Researcher: The target's only tryptophan lies within the site, among mostly nonpolar helix residues, so what does a binder need to put against it? The target is a TetR family transcriptional regulator from Bacillales, and the binder is a 64-residue minibinder.

Target: MYIVRDNFPVQSFASSMSSASKGAPSFHNKFIAFLIEEFKDEMDKVKNKGLSEDVIVKFAANAYVGVLVSWLKEGMPSSPDIMAKELGILLERIV
Starting binder: PSRSEARAAVVYVIITGLAWLRERAGRRRGESSREVEEALIELVEEAEEFAEEFVEELEEEEEE

Predicted structure:
């Protein structure tokens, strides 16, 4: 009798990547669109050579808002100063 | 935290985290201090709108 294992080869279990998000409604899409345009204008193109500008700015804008939303939903577990510094550093590294 | 405090905290985080990036772009372009300041004012306005809408949405979810 063969019992199912959790170490199956990846090619045998191409399970769907669940992207089901329980986040807030799409009202923050306006802010994401604003950030995408800001990042396009402010992007360091030398640092990100080899990646499409469109992918980078979309990645940065969505990740920024996602982290911010999570922080708020958790009740701001870190201070605003710490959150601002950490998000700023991440943006500087990506954009 | 109160609604007003959460809104202010979100605006603060957004402005503080993004102002550096906008100032960096201004230095690269040779923009005047006035031009950079006007861009930061726009950032504040957008951040305030986002913060107010999101805080309102969170309060509605908690009441359900």
């Amino acid at each position: 009798m063969y019992i199912v294992r959790d170490n199956f080869p990846v090619q045998s279990f191409a399970s769907s990547m669940s992207s089901a998000s329980k986040g807030a409604p799409s009202f923050h899409n306006k802010f994401i669109a604003f950030l995408i345009e800001e990042f396009k204008d402010e992007m360091d193109k030398v640092k990100n050579k080899g990646l499409s500008e469109d992918v980078i700015v979309k990645f940065a804008a969505n990740a920024y808002v996602g982290v911010l939303v999570s922080w708020l939903k958790e009740g701001m577990p870190s201070s605003p100063d710490i959150m601002a510094k950490e998000l700023g550093i991440l943006l500087e590294r990506i954009v | 935290p109160s609604r007003s405090e959460a809104r202010a905290a979100v605006v603060y985080v957004i402005i503080t985290g993004l102002a550096w990036l906008r100032e960096r772009a201004g230095r690269r372009r040779g923009e005047s201090s006035r031009e950079v300041e006007e861009a930061l004012i726009e950032l504040v306005e957008e951040a305030e709108e986002f913060a107010e809408e999101f805080v309102e949405e969170l309060e509605e979810e908690e009441e359900e």

Modeller: That tryptophan is W71. In the starting model, binder V13 covers it, along with target P80, M83 and A84. Nearby, binder Y12 hydrogen-bonds to target D81. Structures and binding effects here are all computed; however plausible, they are predictions, not measurements.

Researcher: Take the starting design as the current lead. The first mutant carries L18G and F54M. L18 touches target F39; F54 touches F27, V69 and L72. Does it improve binding?

Modeller: No, predicted binding is on a par, so the lead stays. G18 loses F39, while M54 keeps all three of F54's contacts. Methionine is also nonpolar, which probably lets it stand in for phenylalanine here.

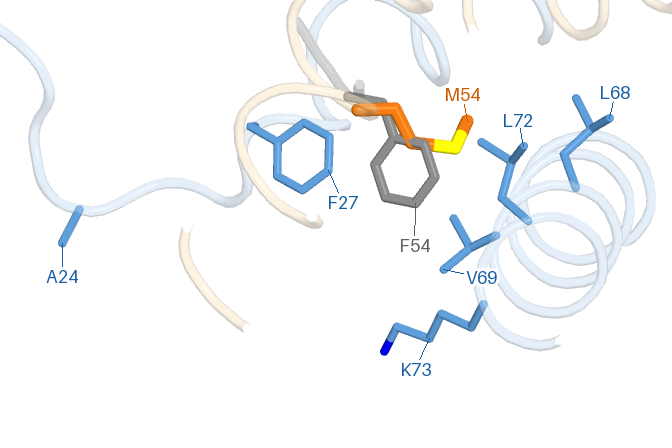
Binder F54M beside target F27, V69 and L72, with the old side chain in gray, the new one in orange and the target in blue. Each close-up shows one of several predicted models, with close polar atoms joined by dashes; the text goes by what most predictions agree on, which may be fewer bonds.

Researcher: Next, A9F, Y12F and E57V together. A9 touches P80, Y12 touches P80 and D81 and hydrogen-bonds to D81, and E57 touches F27. Does this mutant gain or lose affinity?

Modeller: It loses affinity, by a wide margin in the predictions, and the lead is unchanged. The model doesn't settle on a trustworthy placement, so there are no new contacts to read. Phenylalanine lacks the hydroxyl that tyrosine offers D81, a likely part of the loss, though the three mutations can't be separated.

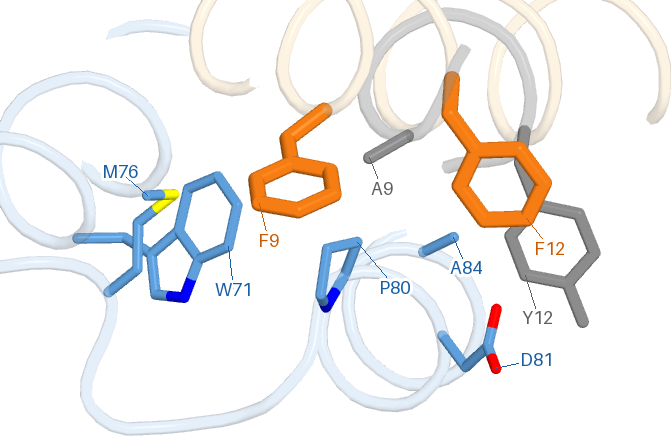
Binder Y12F and A9F near target W71, P80 and D81.

Researcher: What about R24H, F54R and E57V? R24 hydrogen-bonds to the backbone of E42 and V95, though it sits near the like-charged K47. F54 and E57 are as before. Does this reduce affinity?

Modeller: Yes, predicted affinity seems to drop sharply, and the lead holds. Again the binding arrangement is too uncertain to interpret. One likely problem is F54R, which swaps a nonpolar ring for a charge where F27, V69 and L72 offer nonpolar surface.

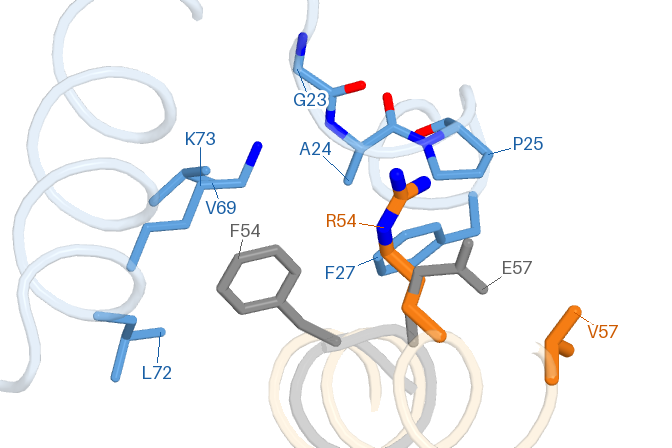
Binder F54R and E57V, laid onto the earlier design's pose, near target F27, V69 and L72.

Researcher: Now V13F, R28Y and E53Y. V13 is the residue on W71, R28 hydrogen-bonds to the backbone of M43, and E53 touches F27. Is binding improved?

Modeller: No, binding is predicted to decline severely, so nothing carries forward. No reliable placement emerges here either. Phenylalanine may simply be too large for the space V13 occupies, but R28Y and E53Y could share the blame.

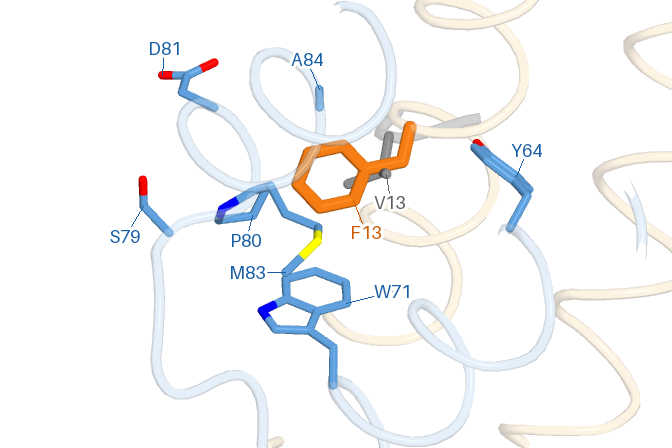
Binder V13F, laid onto the earlier design's pose, near target W71, P80, M83 and A84.

Researcher: W20F, A25R and E42A, all in the binder. W20 touches target E92, A25 touches target E42, and the binder's own E42 is only marginally near F34. Gain or loss?

Modeller: Neither; the predicted affinity is level and the lead stays. F20 still touches E92, and R25 forms salt bridges with target D41 and E42. Meanwhile, binder I14 gives up Y64 and L68, which may offset the new charge pairs.

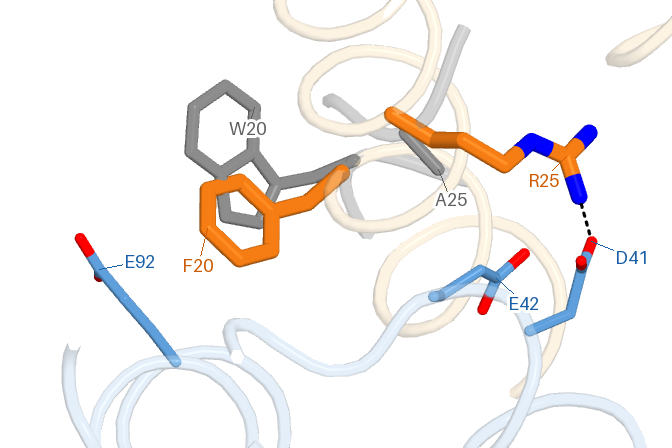
Binder A25R and W20F near target D41, E42 and E92.

Researcher: V13I with E46I: V13 covers W71, P80, M83 and A84, and E46 touches F34. Does this mutant lower affinity?

Modeller: No, affinity seems steady in the predictions, and the lead remains. I13 keeps V13's contacts and adds L68, while its backbone hydrogen-bonds to Y64. I46 touches target V10 and F34. But I14 loses Y64 and L68, and L43 loses F34, so gains and losses may cancel.

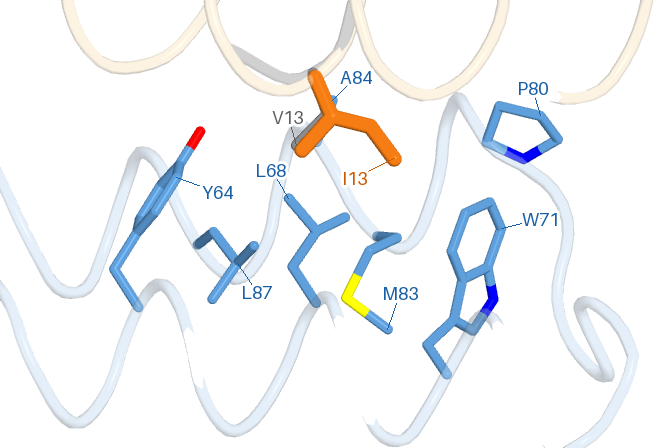
Binder V13I near target L68, W71, P80 and M83, with the old binder laid onto the new pose.

Researcher: G17T, W20R, E53D and F54M. G17 is only loosely near A84, G88 and L91; W20 touches E92, E53 touches F27, and F54 touches F27, V69 and L72. Has binding improved?

Modeller: Yes, predicted binding improves greatly, and all four mutations enter the current lead. T17 hydrogen-bonds to Y64 and touches A84, L87 and G88. R20 forms a salt bridge with E92, D53 keeps F27, and M54 keeps V69 and L72. The opposite charges of R20 and E92 plausibly help, but no mutation is isolated.

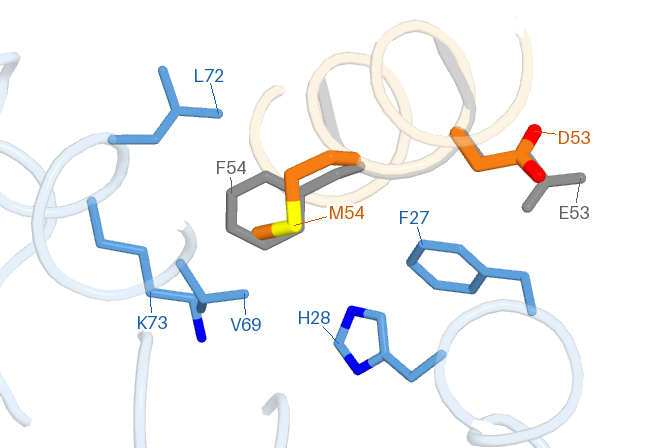
Binder F54M and E53D near target F27, V69 and L72, with the old binder laid onto the new pose.

Researcher: On that lead, S2P, A6R and L58V. S2 has no steady contact, A6 is loosely near L72 and M76, and L58 touches L72 and K73. Gain or loss?

Modeller: Neither is predicted, so the lead stands. R6 touches L72 and hydrogen-bonds to its backbone, and V58 keeps both of L58's contacts. Elsewhere, R29 loses its salt bridge with D41, which may balance what R6 adds.

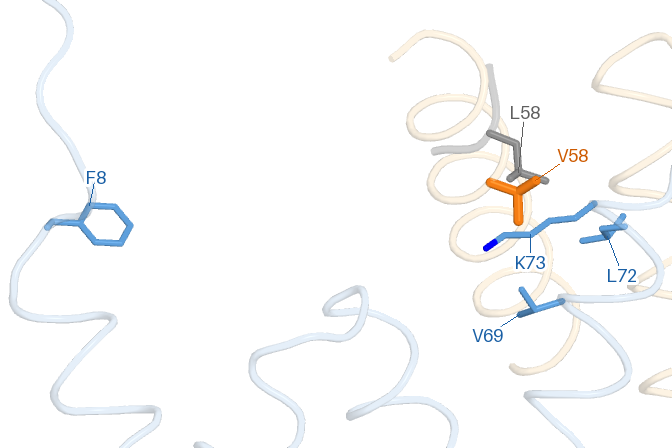
Binder L58V near target V69, L72 and K73.

Researcher: E23I and E60A, neither residue steadily touching the target. Does that cost affinity?

Modeller: No, affinity seems to increase in the predictions, and both mutations are carried forward. I23 and A60 don't touch the target either. Small shifts appear nearby, with L21 gaining L91 and losing E42, but the contacts don't really explain the gain.

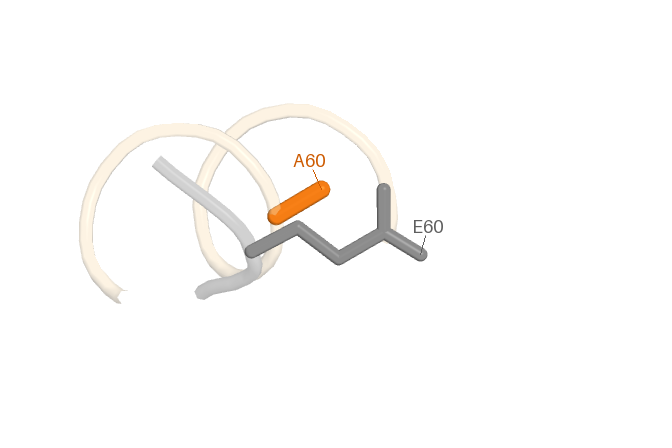
Binder E60A, with no target residue close enough to be drawn.

Researcher: T17D, A25G, F50W and L58F. T17 hydrogen-bonds to Y64 and touches A84, L87 and G88; A25 touches E42; F50 touches H28 and F31; L58 touches L72 and K73. Does binding improve?

Modeller: No, binding is predicted to decline, and the lead is kept. D17 still bonds to Y64 and adds the backbone of G88, and W50 reaches F27, K30, F31 and F34. Yet the whole pose shifts. A charge at position 17, against nonpolar A84 and L87, may be costly.

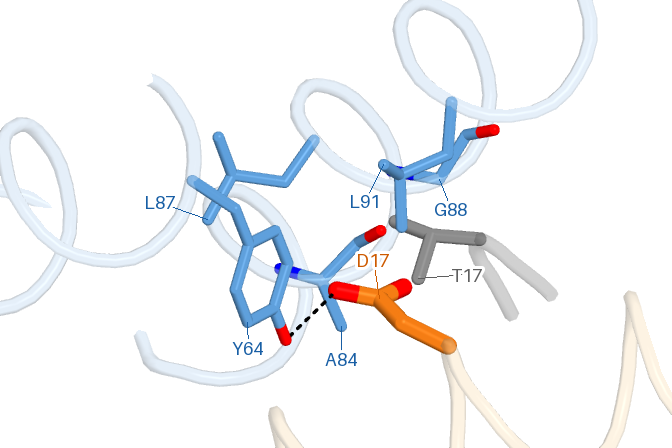
Binder T17D near target Y64, A84, L87 and G88.

Researcher: P1R, T16V and R22E. P1 touches M76, T16 touches A84, and R22 touches E42. Which way does affinity go?

Modeller: It loses affinity in the predictions, so the lead is unchanged. R1 drops M76, while V16 keeps A84. E22 now sits close to target E38, D41 and E42, where like charges probably repel.

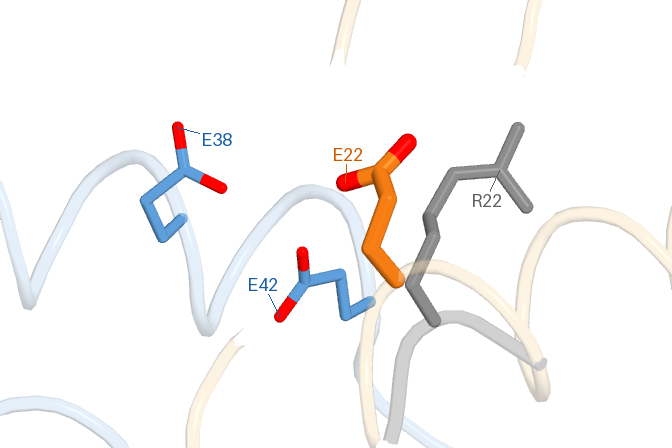
Binder R22E near target E38 and E42.

Researcher: A6R returns, this time with V13I. A6 is loosely near L72 and M76; V13 touches L68, W71, P80, M83 and A84. Is affinity reduced?

Modeller: No, it's predicted to rise, and both mutations join the lead. R6 touches L72, and I13 keeps every V13 contact. A9 gains W71, Y12 gains A84 and T17 gains Y64. Isoleucine's slightly larger side chain may fill the site better, though A6R could contribute.

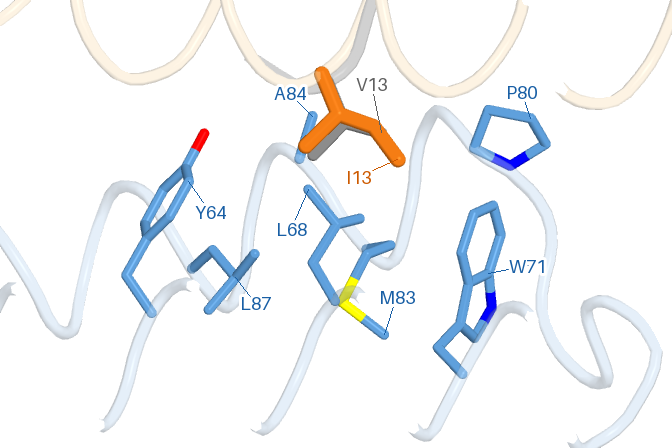
Binder V13I near target L68, W71, P80, M83 and A84.

Researcher: Y12H, R20E, E46I and F50P. Y12 touches P80, D81 and A84 and bonds to D81; R20 pairs with E92; E46 touches F34 but lies near like-charged E38; F50 touches F27, F31 and F34. Better binding?

Modeller: No, binding is predicted to be worse, and the lead stays. H12 keeps the D81 hydrogen bond but loses A84. I46 keeps F34, and P50 keeps only F31. E20 loses the salt bridge, and its negative charge is a poor match for E92, a probable contributor.

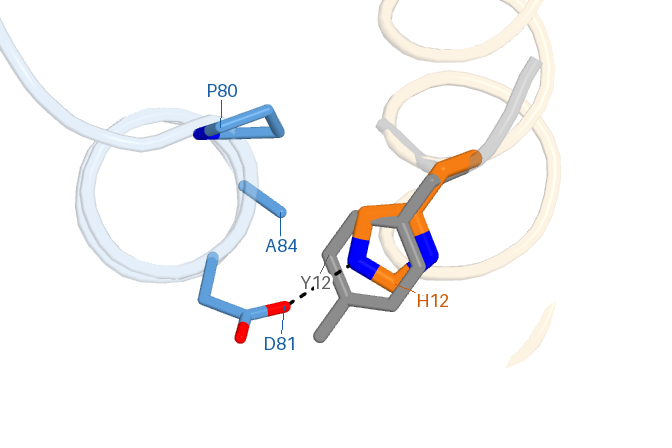
Binder Y12H near target P80, D81 and A84.

Researcher: A25K with E46I. A25 touches E42, and E46 is as just described. Gain or loss?

Modeller: A loss of affinity is predicted, and neither mutation is kept. K25 forms a salt bridge with D41, and I46 touches F31 and F34. However, Y12 loses A84, T17 loses G88 and L18 loses F39. Those lost contacts may outweigh the new ones.

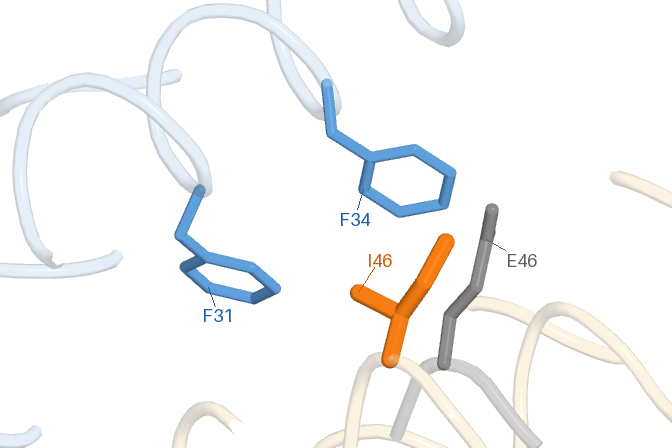
Binder E46I near target F31 and F34.

Researcher: R3S, E63A and E64Q, all without steady target contact. Does affinity suffer?

Modeller: No, affinity seems to increase in the predictions, and all three become part of the lead. The new residues still don't touch the target. R24 gains a hydrogen bond to the backbone of E42, but the contacts offer no clear cause.

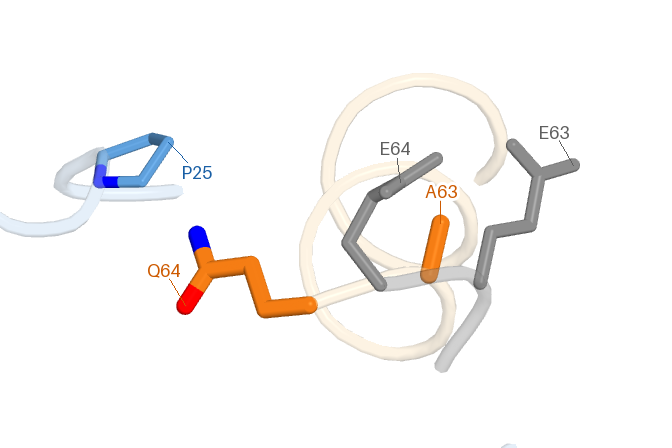
Binder E64Q and E63A near target P25.

Researcher: V10R, I13L, A25G and E61Y. V10 touches L72; I13 touches L68, W71, P80, M83 and A84; A25 touches E42; E61 forms a salt bridge with K73. Is binding improved?

Modeller: No, a severe decline is predicted, and the lead stays. R10 touches L68 and L72, L13 loses L68 and P80, and G25 is barely near E42. Y61 loses K73 altogether; giving up that charge pair probably hurts, though it can't be singled out.

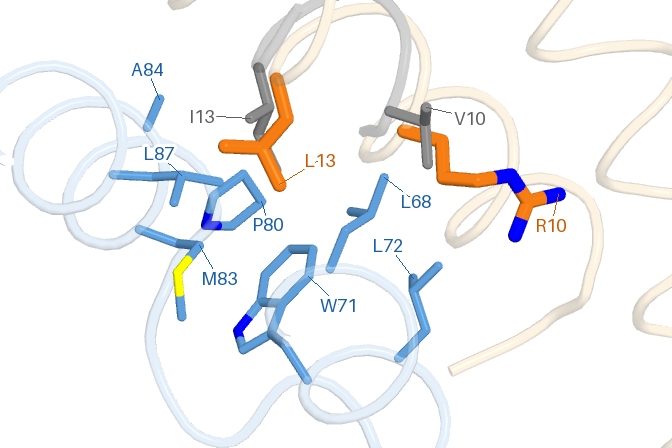
Binder I13L and V10R near target L68, W71, L72, M83 and A84.

Researcher: Which design is best overall, then?

Modeller: The lead that includes R3S, E63A and E64Q, predicted to bind far better than the start.

Final binder: PSSSERRAAVVYIIITTLARLRIRAGRRRGESSREVEEALIELVEEAEEFAEDMVEELEAEEAQ

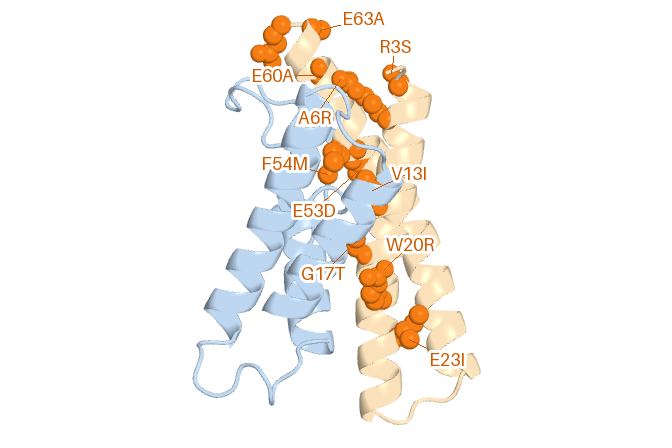
The whole final complex, with the target in pale blue, the binder in pale orange and the side chains that differ from the start as orange spheres.

Researcher: So what does this target want from a binder?

Modeller: The predictions favor a nonpolar core with charges matched around it. At position 13, valine or isoleucine suits W71, L68 and M83; the mutants with phenylalanine or leucine fare badly, always alongside other mutations. Position 54 accepts phenylalanine or methionine, and arginine there is a risk. Y12 is best kept for D81 and P80, and threonine at 17 suits Y64 and its small neighbors.

Around the target's acidic residues, positive charge fits: R20 for E92, R22 near E42, and R29 for D41. Glutamate at 20 or 22 appears only in weaker mutants. R24 and R28 also hold the target's backbone. Extra charge at position 25 isn't a reliable gain: arginine is level, lysine worse. On the other side, E61 matches K73.

E46I never appears in an improved mutant, and E57V appears only in two poor ones, but neither is tested alone. Away from the interface, replacing glutamates at 23, 60, 63 and 64 accompanies predicted gains that the contacts leave unexplained.